Scientist: The target is glycine cleavage system protein H from Eubacteriales.

Target sequence: MENNTLYSKNHIWVKTDGDLVYMGISNFAQERMKSVMFLNLEDSGSVIHQGDKFGDIESIKTVADLISPVEGIIDEVNEALIDDPDLINDGAEQCWLVKIKNASLSADLMNAETYAECKENL

Starting minibinder: SEGLIREAAEIAVIGMKEFEYEPPSGPNFVVGAVVYALELLLYKSEDEELRERAGRLIAAVKRAYMAMSDEEKAAMRKRFMELVEEFQ

Here is the predicted structure of the unmutated complex.
């Protein structure tokens, strides 16, 4: 199975599917923050730039800002996850938070192998 | 409201003590820790009344917190931190 998931230094995974780009938090980030309890996301239609905060996530241990490695427009927000953030605890990389249209990806995104080698030092 | 925050903190501390859960302290405190402590009571306490109170408090806290602005969330977080410290 070919793994085309890219990762940012802020622990955001990025997957491209057609004209849309999907984003979420990495398994490593979720594991480090423990149980996710609350999720807040910018609304559909919001314009985001690379480095912008597009939401935040709160666990039993910490609050983390969600920093976008992608420029574009939020096409859809995953409302099911806002209503039930516990789903993220069962597989963060299976849980997209936002879909981005007109997307431009950061040149700094890493493939899975590079991310695995450096994630603990980011 | 202050009354909700005080009751939730008081009951959450019961859960923290009974199940030996230590929440983050000081500036690292999170509202998620209060909800988690209440969930420990809801799912593990043998006291039926305490389970029912925990369930109602979880719903109320989640509803209130999710409706808040970032500034209001920070204030609620700080207030929870103070009360949890007080009740321990």
């Amino acid at each position: 199975m070919e793994n085309n998931t890219l990762y940012s230094k802020n622990h955001i995974w990025v997957k491209t599917d057609g004209d849309l780009v999907y984003m979420g938090i990495s398994n490593f980030a979720q594991e480090r923050m423990k149980s996710v309890m609350f999720l807040n996301l910018e609304d559909s239609g919001s314009v985001i730039h690379q480095g912008d905060k597009f939401g935040d996530i709160e666990s039993i241990k910490t609050v983390a800002d969600l920093i976008s490695p992608v420029e574009g427009i939020i096409d859809e927000v995953n409302e099911a996850l806002i209503d039930d953030p516990d789903l993220i605890n069962d597989g963060a990389e299976q849980c997209w938070l936002v879909k981005i249209k007109n997307a431009s990806l950061s040149a700094d995104l890493m493939n899975a192998e590079t991310y695995a080698e450096c994630k603990e030092n980011l | 409201s202050e009354g909700l925050i005080r009751e939730a903190a008081e009951i959450a501390v019961i859960g923290m003590k009974e199940f030996e859960y230590e929440p983050p302290s000081g500036p690292n405190f999170v509202v998620g820790a209060v909800v988690y402590a209440l969930e420990l009571l809801l799912y593990k306490s043998e006291d039926e009344e305490l389970r029912e109170r925990a369930g109602r408090l979880i719903a109320a806290v989640k509803r209130a917190y999710m409706a808040m602005s970032d500034e209001e969330k920070a204030a609620m977080r700080k207030r929870f931190m103070e009360l949890v410290e007080e009740f321990q």

Colleague: Every structure and binding outcome here is a computer prediction, not a measurement.

Scientist: The first step pairs N28H, in a binder loop, with A33E, in helix 2. Asn28 grazes the target's Lys61, and Ala33 its Ser59 and Ile60. Keep, cut, or indifferent?

Colleague: Cut; predicted binding worsens sharply, and no reliable complex emerges. A charge beside greasy Ile60 may be costly, but either replacement could be responsible.

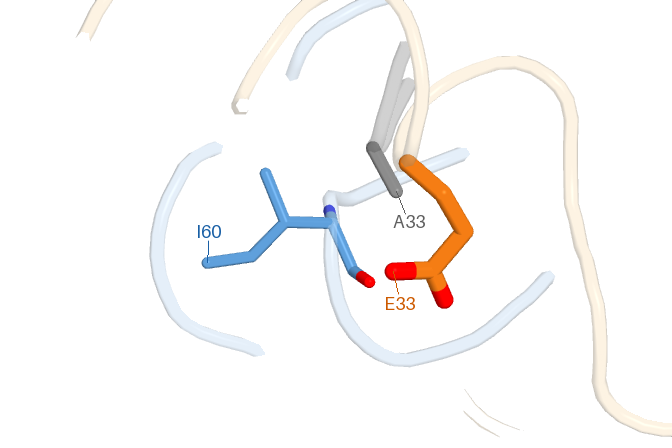
A33E beside target Ile60, with the old side chain gray, the new one orange and target residues blue. Here and below, any dashes link polar atoms that lie close in one sampled model; the text goes by what most predictions agree on, which may be fewer bonds.

Scientist: Lys73, in helix 4, hydrogen-bonds to the target's Asn40. Before I order K73F, does it hurt binding?

Colleague: Yes, predicted binding suffers badly, leaving the docking uncertain. Phenylalanine's ring cannot donate that hydrogen bond, which probably matters.

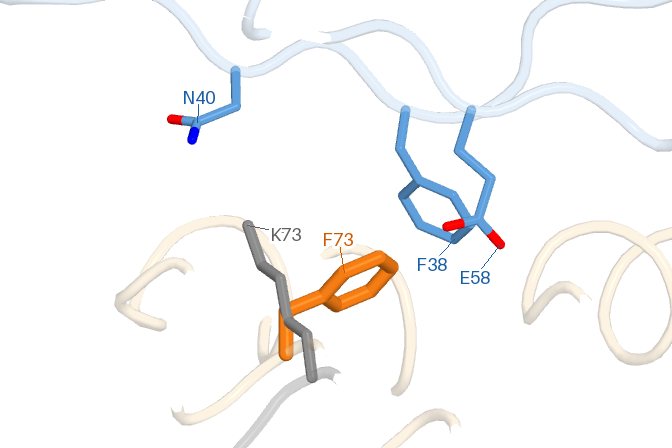
K73F with target Phe38, Asn40 and Glu58.

Scientist: Tyr36, in helix 2, rests against the target's Met37 and Ile60. Does Y36Q bring stronger binding than the parent's?

Colleague: No, modelled binding weakens greatly, with no convincing placement. Polar glutamine is likely a poor cover for those hydrophobic side chains.

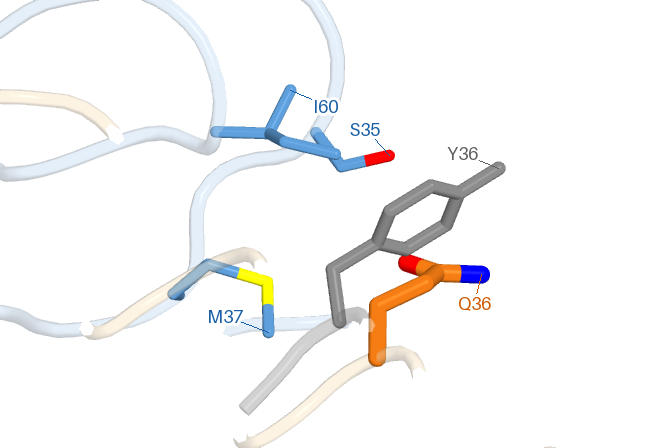
Y36Q with target Ser35, Met37 and Ile60.

Scientist: Suppose someone swaps in E39K and K62R. Glu39, in helix 2, brushes the target's Met37; Lys62, in helix 3, lies against its Phe38. An upgrade?

Colleague: No, a large predicted downgrade, without a dependable pose. The charge reversal or the broader arginine tip could be at fault.

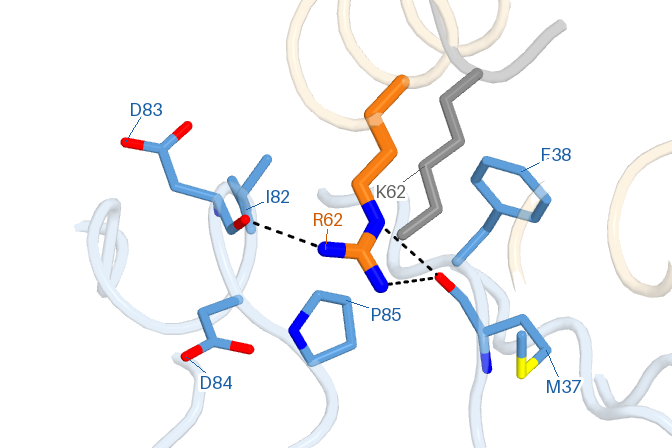
K62R with target Met37, Phe38 and the stretch from Ile82 to Pro85.

Scientist: Back to Lys73 and its hydrogen bond with the target's Asn40. Would K73R bind better or worse than the parent?

Colleague: Better, by prediction, so it becomes the parent. Arg73 keeps that bond, while binder Arg77 gains contact with target Val63 and binder Met66 eases off target Phe38. Arginine retains the positive charge and offers more hydrogen-bond donors, which may suit this polar patch.

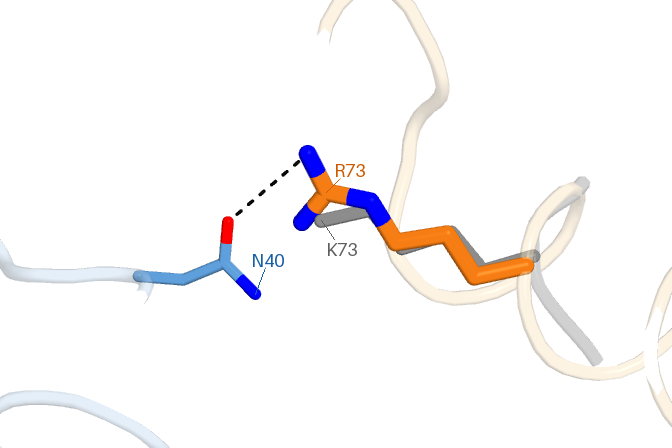
K73R with target Asn40.

Scientist: What's your call on V30T with M66K? Loop residue Val30 contacts the target's Glu58, Ile60, Lys61 and Thr62. Met66, in helix 3, skims its Phe38, Leu39, Asn40 and Ile82.

Colleague: Keep both; computed binding improves. Thr30 still sits against Glu58 and Thr62 and hydrogen-bonds to the target backbone at Ser59 and Ile60. Lys66 only grazes target Ile82 and Asp83. Adding a hydroxyl to a valine-like shape plausibly helps, though neither replacement appears alone.

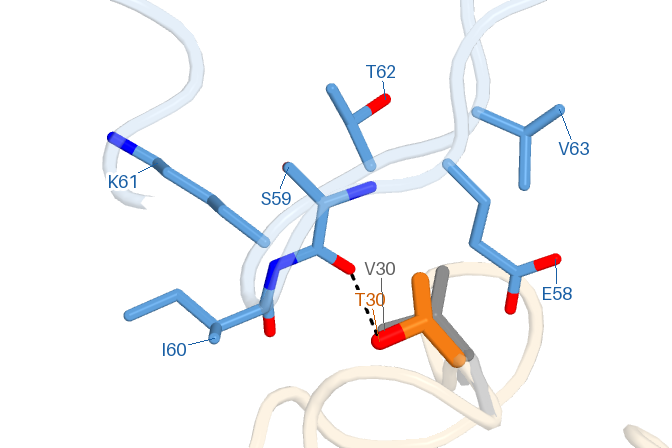
V30T with the target stretch from Glu58 to Val63.

Scientist: Ile5, in helix 1, has no lasting target contact. Gly32, in helix 2, lightly touches the target's Met37, Phe38 and Glu58 through Ile60. Do I5L and G32A together hurt binding?

Colleague: No, they're predicted to help, and both carry forward. Leu5 stays out of contact, while Ala32 nestles against all five residues, with a backbone hydrogen bond to Glu58. Binder Arg73 gains a salt bridge to target Asp56, and binder Lys66 meets Phe38, though some other packing is lost. The methyl may fill a small hollow and steady the helix, but Leu5 could contribute.

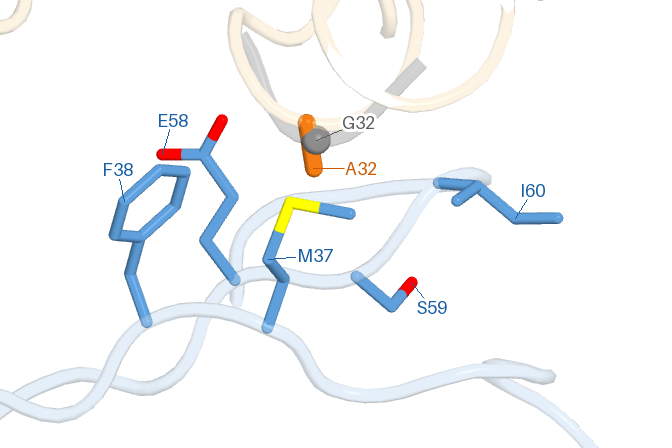
G32A with target Met37, Phe38, Glu58, Ser59 and Ile60.

Scientist: Tyr65, in helix 3, leans on the target's Phe38 and Glu58, hydrogen-bonding to the latter. Arg77, in helix 4, salt-bridges Glu58 and touches Val63. Does Y65L with R77H strengthen binding?

Colleague: No, predicted binding falls steeply, and the pose becomes unreliable. Leucine lacks the hydroxyl, and histidine is shorter and mostly uncharged, so Glu58 probably loses two partners. Their shares can't be separated.

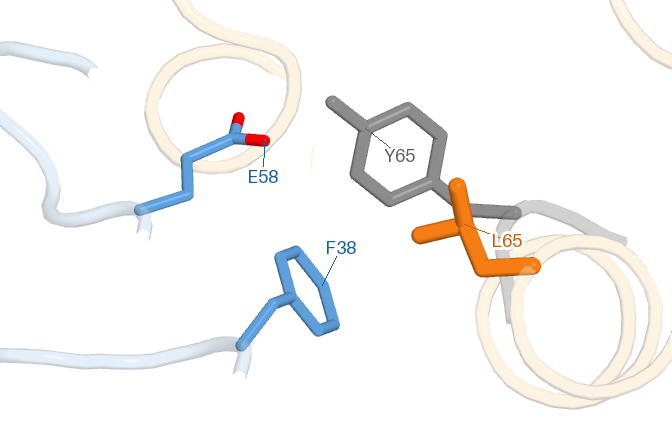
Y65L with target Phe38 and Glu58.

Scientist: Asp70, in helix 4, pairs with the target's Lys53 but sits near its negatively charged Asp56. Would D70E be an upgrade?

Colleague: More of a wash in the prediction, so the parent stays. Glu70 keeps the salt bridge but is near both Asp56 and Asp65 of the target. Binder Lys66 gains a hydrogen bond to target Asp83's backbone, while binder Arg73 loses its Asn40 packing and Asp56 bridge. These shifts may cancel.

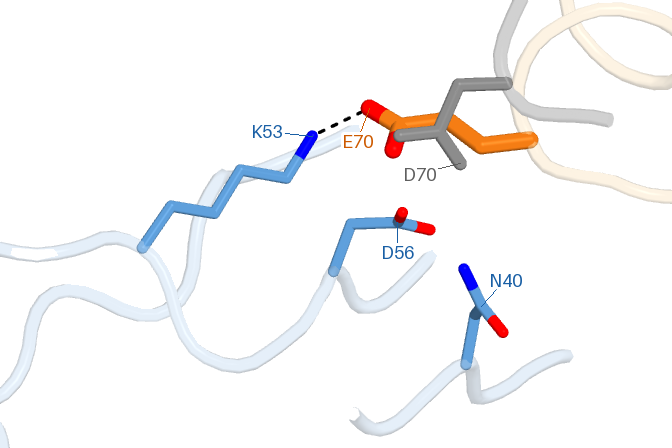
D70E with target Asn40, Lys53 and Asp56.

Scientist: The parent's Tyr36 lies against the target's Ile60. Would Y36D bind better or worse?

Colleague: Far worse, as modelled. Asp36 still touches Ile60, but binder Lys66 loses its packing on target Phe38, and binder Arg73 its hold on Asn40 and Asp56. Taken with glutamine, this suggests the site wants a large hydrophobic surface.

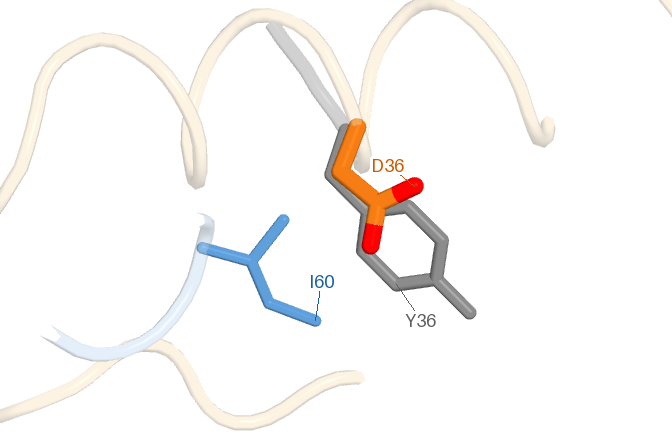
Y36D with target Ile60.

Scientist: Ala32 is tucked among the target's Met37, Phe38 and Glu58 through Ile60. A32Y: keep, cut, or indifferent?

Colleague: Cut; expected binding drops heavily, with no trustworthy docking. A space that suits a methyl probably cannot hold an aromatic ring.

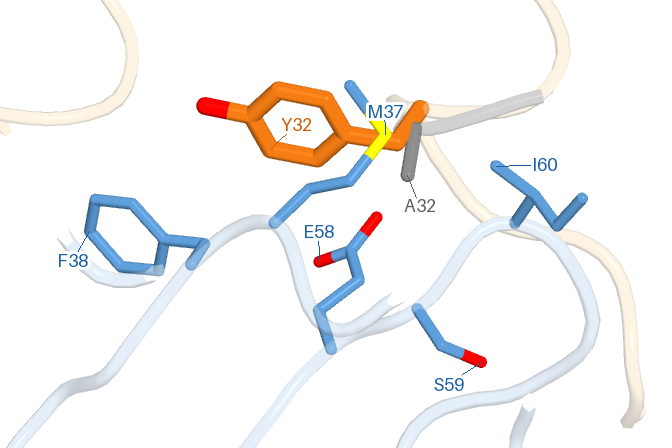
A32Y with target Met37, Phe38, Glu58, Ser59 and Ile60.

Scientist: Arg73 presses on the target's Asn40 and salt-bridges its Asp56. Before R73Y goes on the order sheet, does it hurt?

Colleague: Yes, predicted binding suffers greatly. Tyr73 instead contacts and hydrogen-bonds to target Glu58. Binder Tyr65 gives up Glu58 for a bond to Asn40, and binder Lys66 loses Phe38. As with phenylalanine, an uncharged ring seems a poor substitute for a flexible cation.

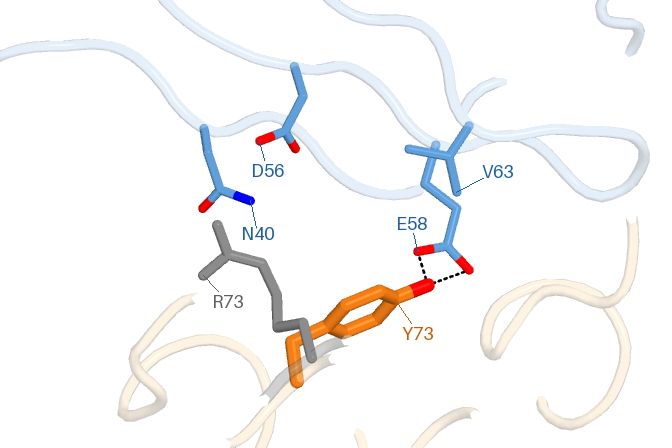
R73Y with target Asn40, Asp56, Glu58 and Val63.

Scientist: Glu39 only just reaches the target's Met37. Does E39N give stronger binding than the parent?

Colleague: No, computed binding weakens. Asn39 has no persistent target contact, and binder Arg73 loses its Asn40 packing and Asp56 bridge. D70E loses those too without a predicted penalty, so the contacts don't fully explain this.

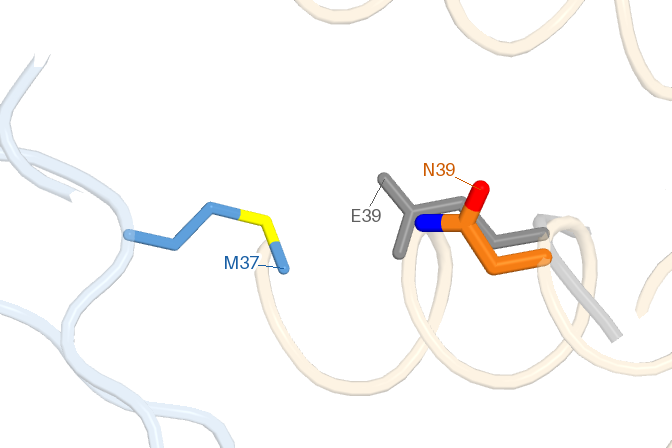
E39N with target Met37.

Scientist: Suppose that same Glu39, skimming the target's Met37, takes E39V. An upgrade?

Colleague: No, a large predicted downgrade. Val39 makes no lasting target contact, and the binder's Lys66 packing on Phe38 and Arg73 bridge to Asp56 disappear. Valine and asparagine both remove the charge and favor helices less than glutamate, so the effect may run through the binder's own structure.

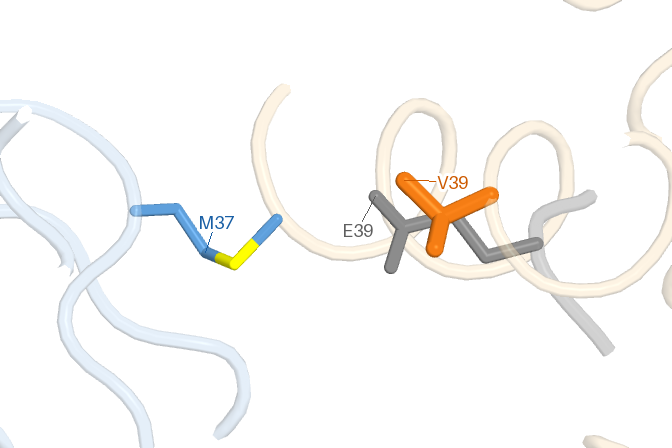
E39V with target Met37.

Scientist: Loop residue Asn28 brushes the target's Lys61 and Thr62. Would N28S bind better or worse?

Colleague: Neither; it's predicted to be about the same, and the parent stands. Ser28 makes the same glancing contacts, so this edge position seems to accept either small polar residue.

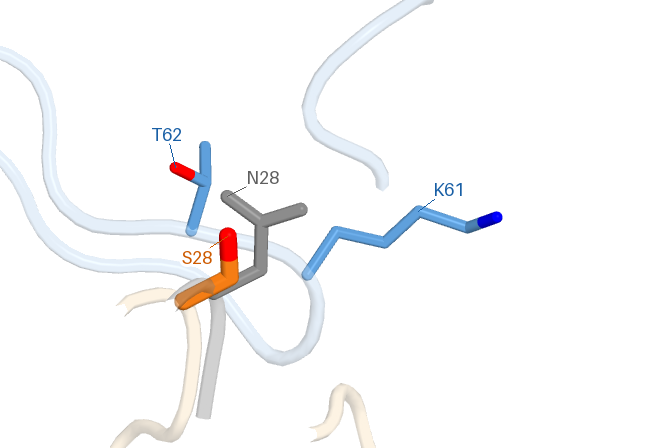
N28S with target Lys61 and Thr62.

Scientist: Give me a call on A32K with A33W. Ala32 fits against the target's Met37, Phe38 and Glu58 through Ile60, and Ala33 grazes Ile60.

Colleague: Cut; modelled binding is far worse, with no credible pose. Both add bulk where helix 2 runs close to the target, so crowding is likely, though either could cause it.

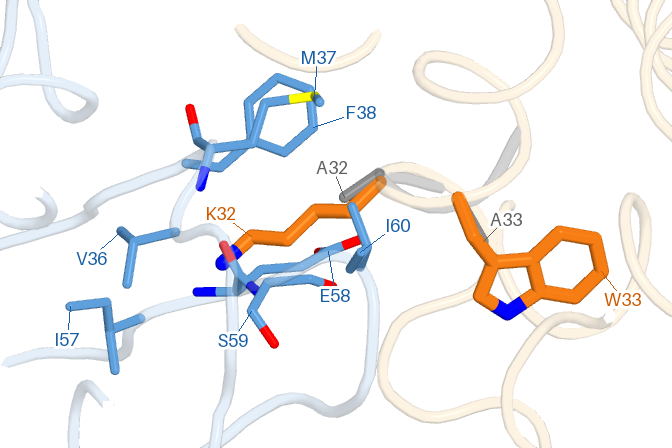
A32K and A33W laid onto the parent's pose, with target Val36 to Phe38 and Ile57 to Ile60.

Scientist: Which design is best overall?

Colleague: The one carrying K73R, V30T, M66K, I5L and G32A. It has a confidently modelled interface and is predicted to bind far better than the start.

Final sequence: SEGLLREAAEIAVIGMKEFEYEPPSGPNFTVAAVVYALELLLYKSEDEELRERAGRLIAAVKRAYKAMSDEERAAMRKRFMELVEEFQ

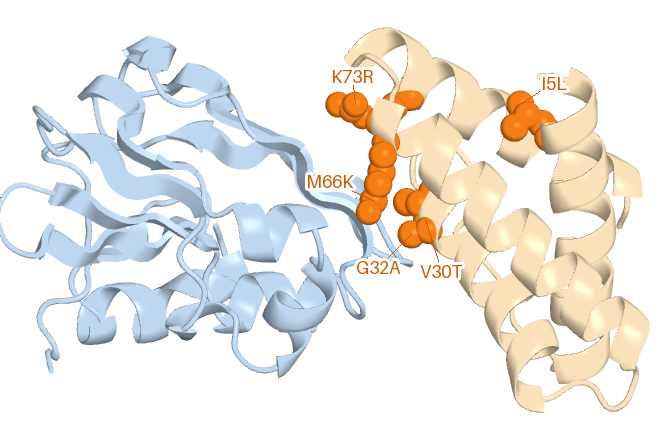
The final complex, with the target pale blue, the binder pale orange and side chains that differ from the start as orange spheres.

Scientist: So what does this target want from a binder?

Colleague: The predictions favor a close hydrophobic fit over its Met37, Phe38 and Ile60. On the binder, that means small Ala32, flanked by Val31, Val35 and a large ring at Tyr36, with Lys62 and Lys66 lying against Phe38. They also favor polar partners: Thr30 for the target's Ser59 backbone, Tyr65 and Arg77 for its Glu58, Arg73 for its Asn40 and Asp56, and an acid at 70 for its Lys53. Support for individual residues is weaker where they change only in pairs or not at all.

The predictions argue for keeping the binder's Glu39 despite its faint contact, and for avoiding bulk at 32, smaller polar side chains at 36, aromatic rings at 73, and removing both of Glu58's side-chain partners together.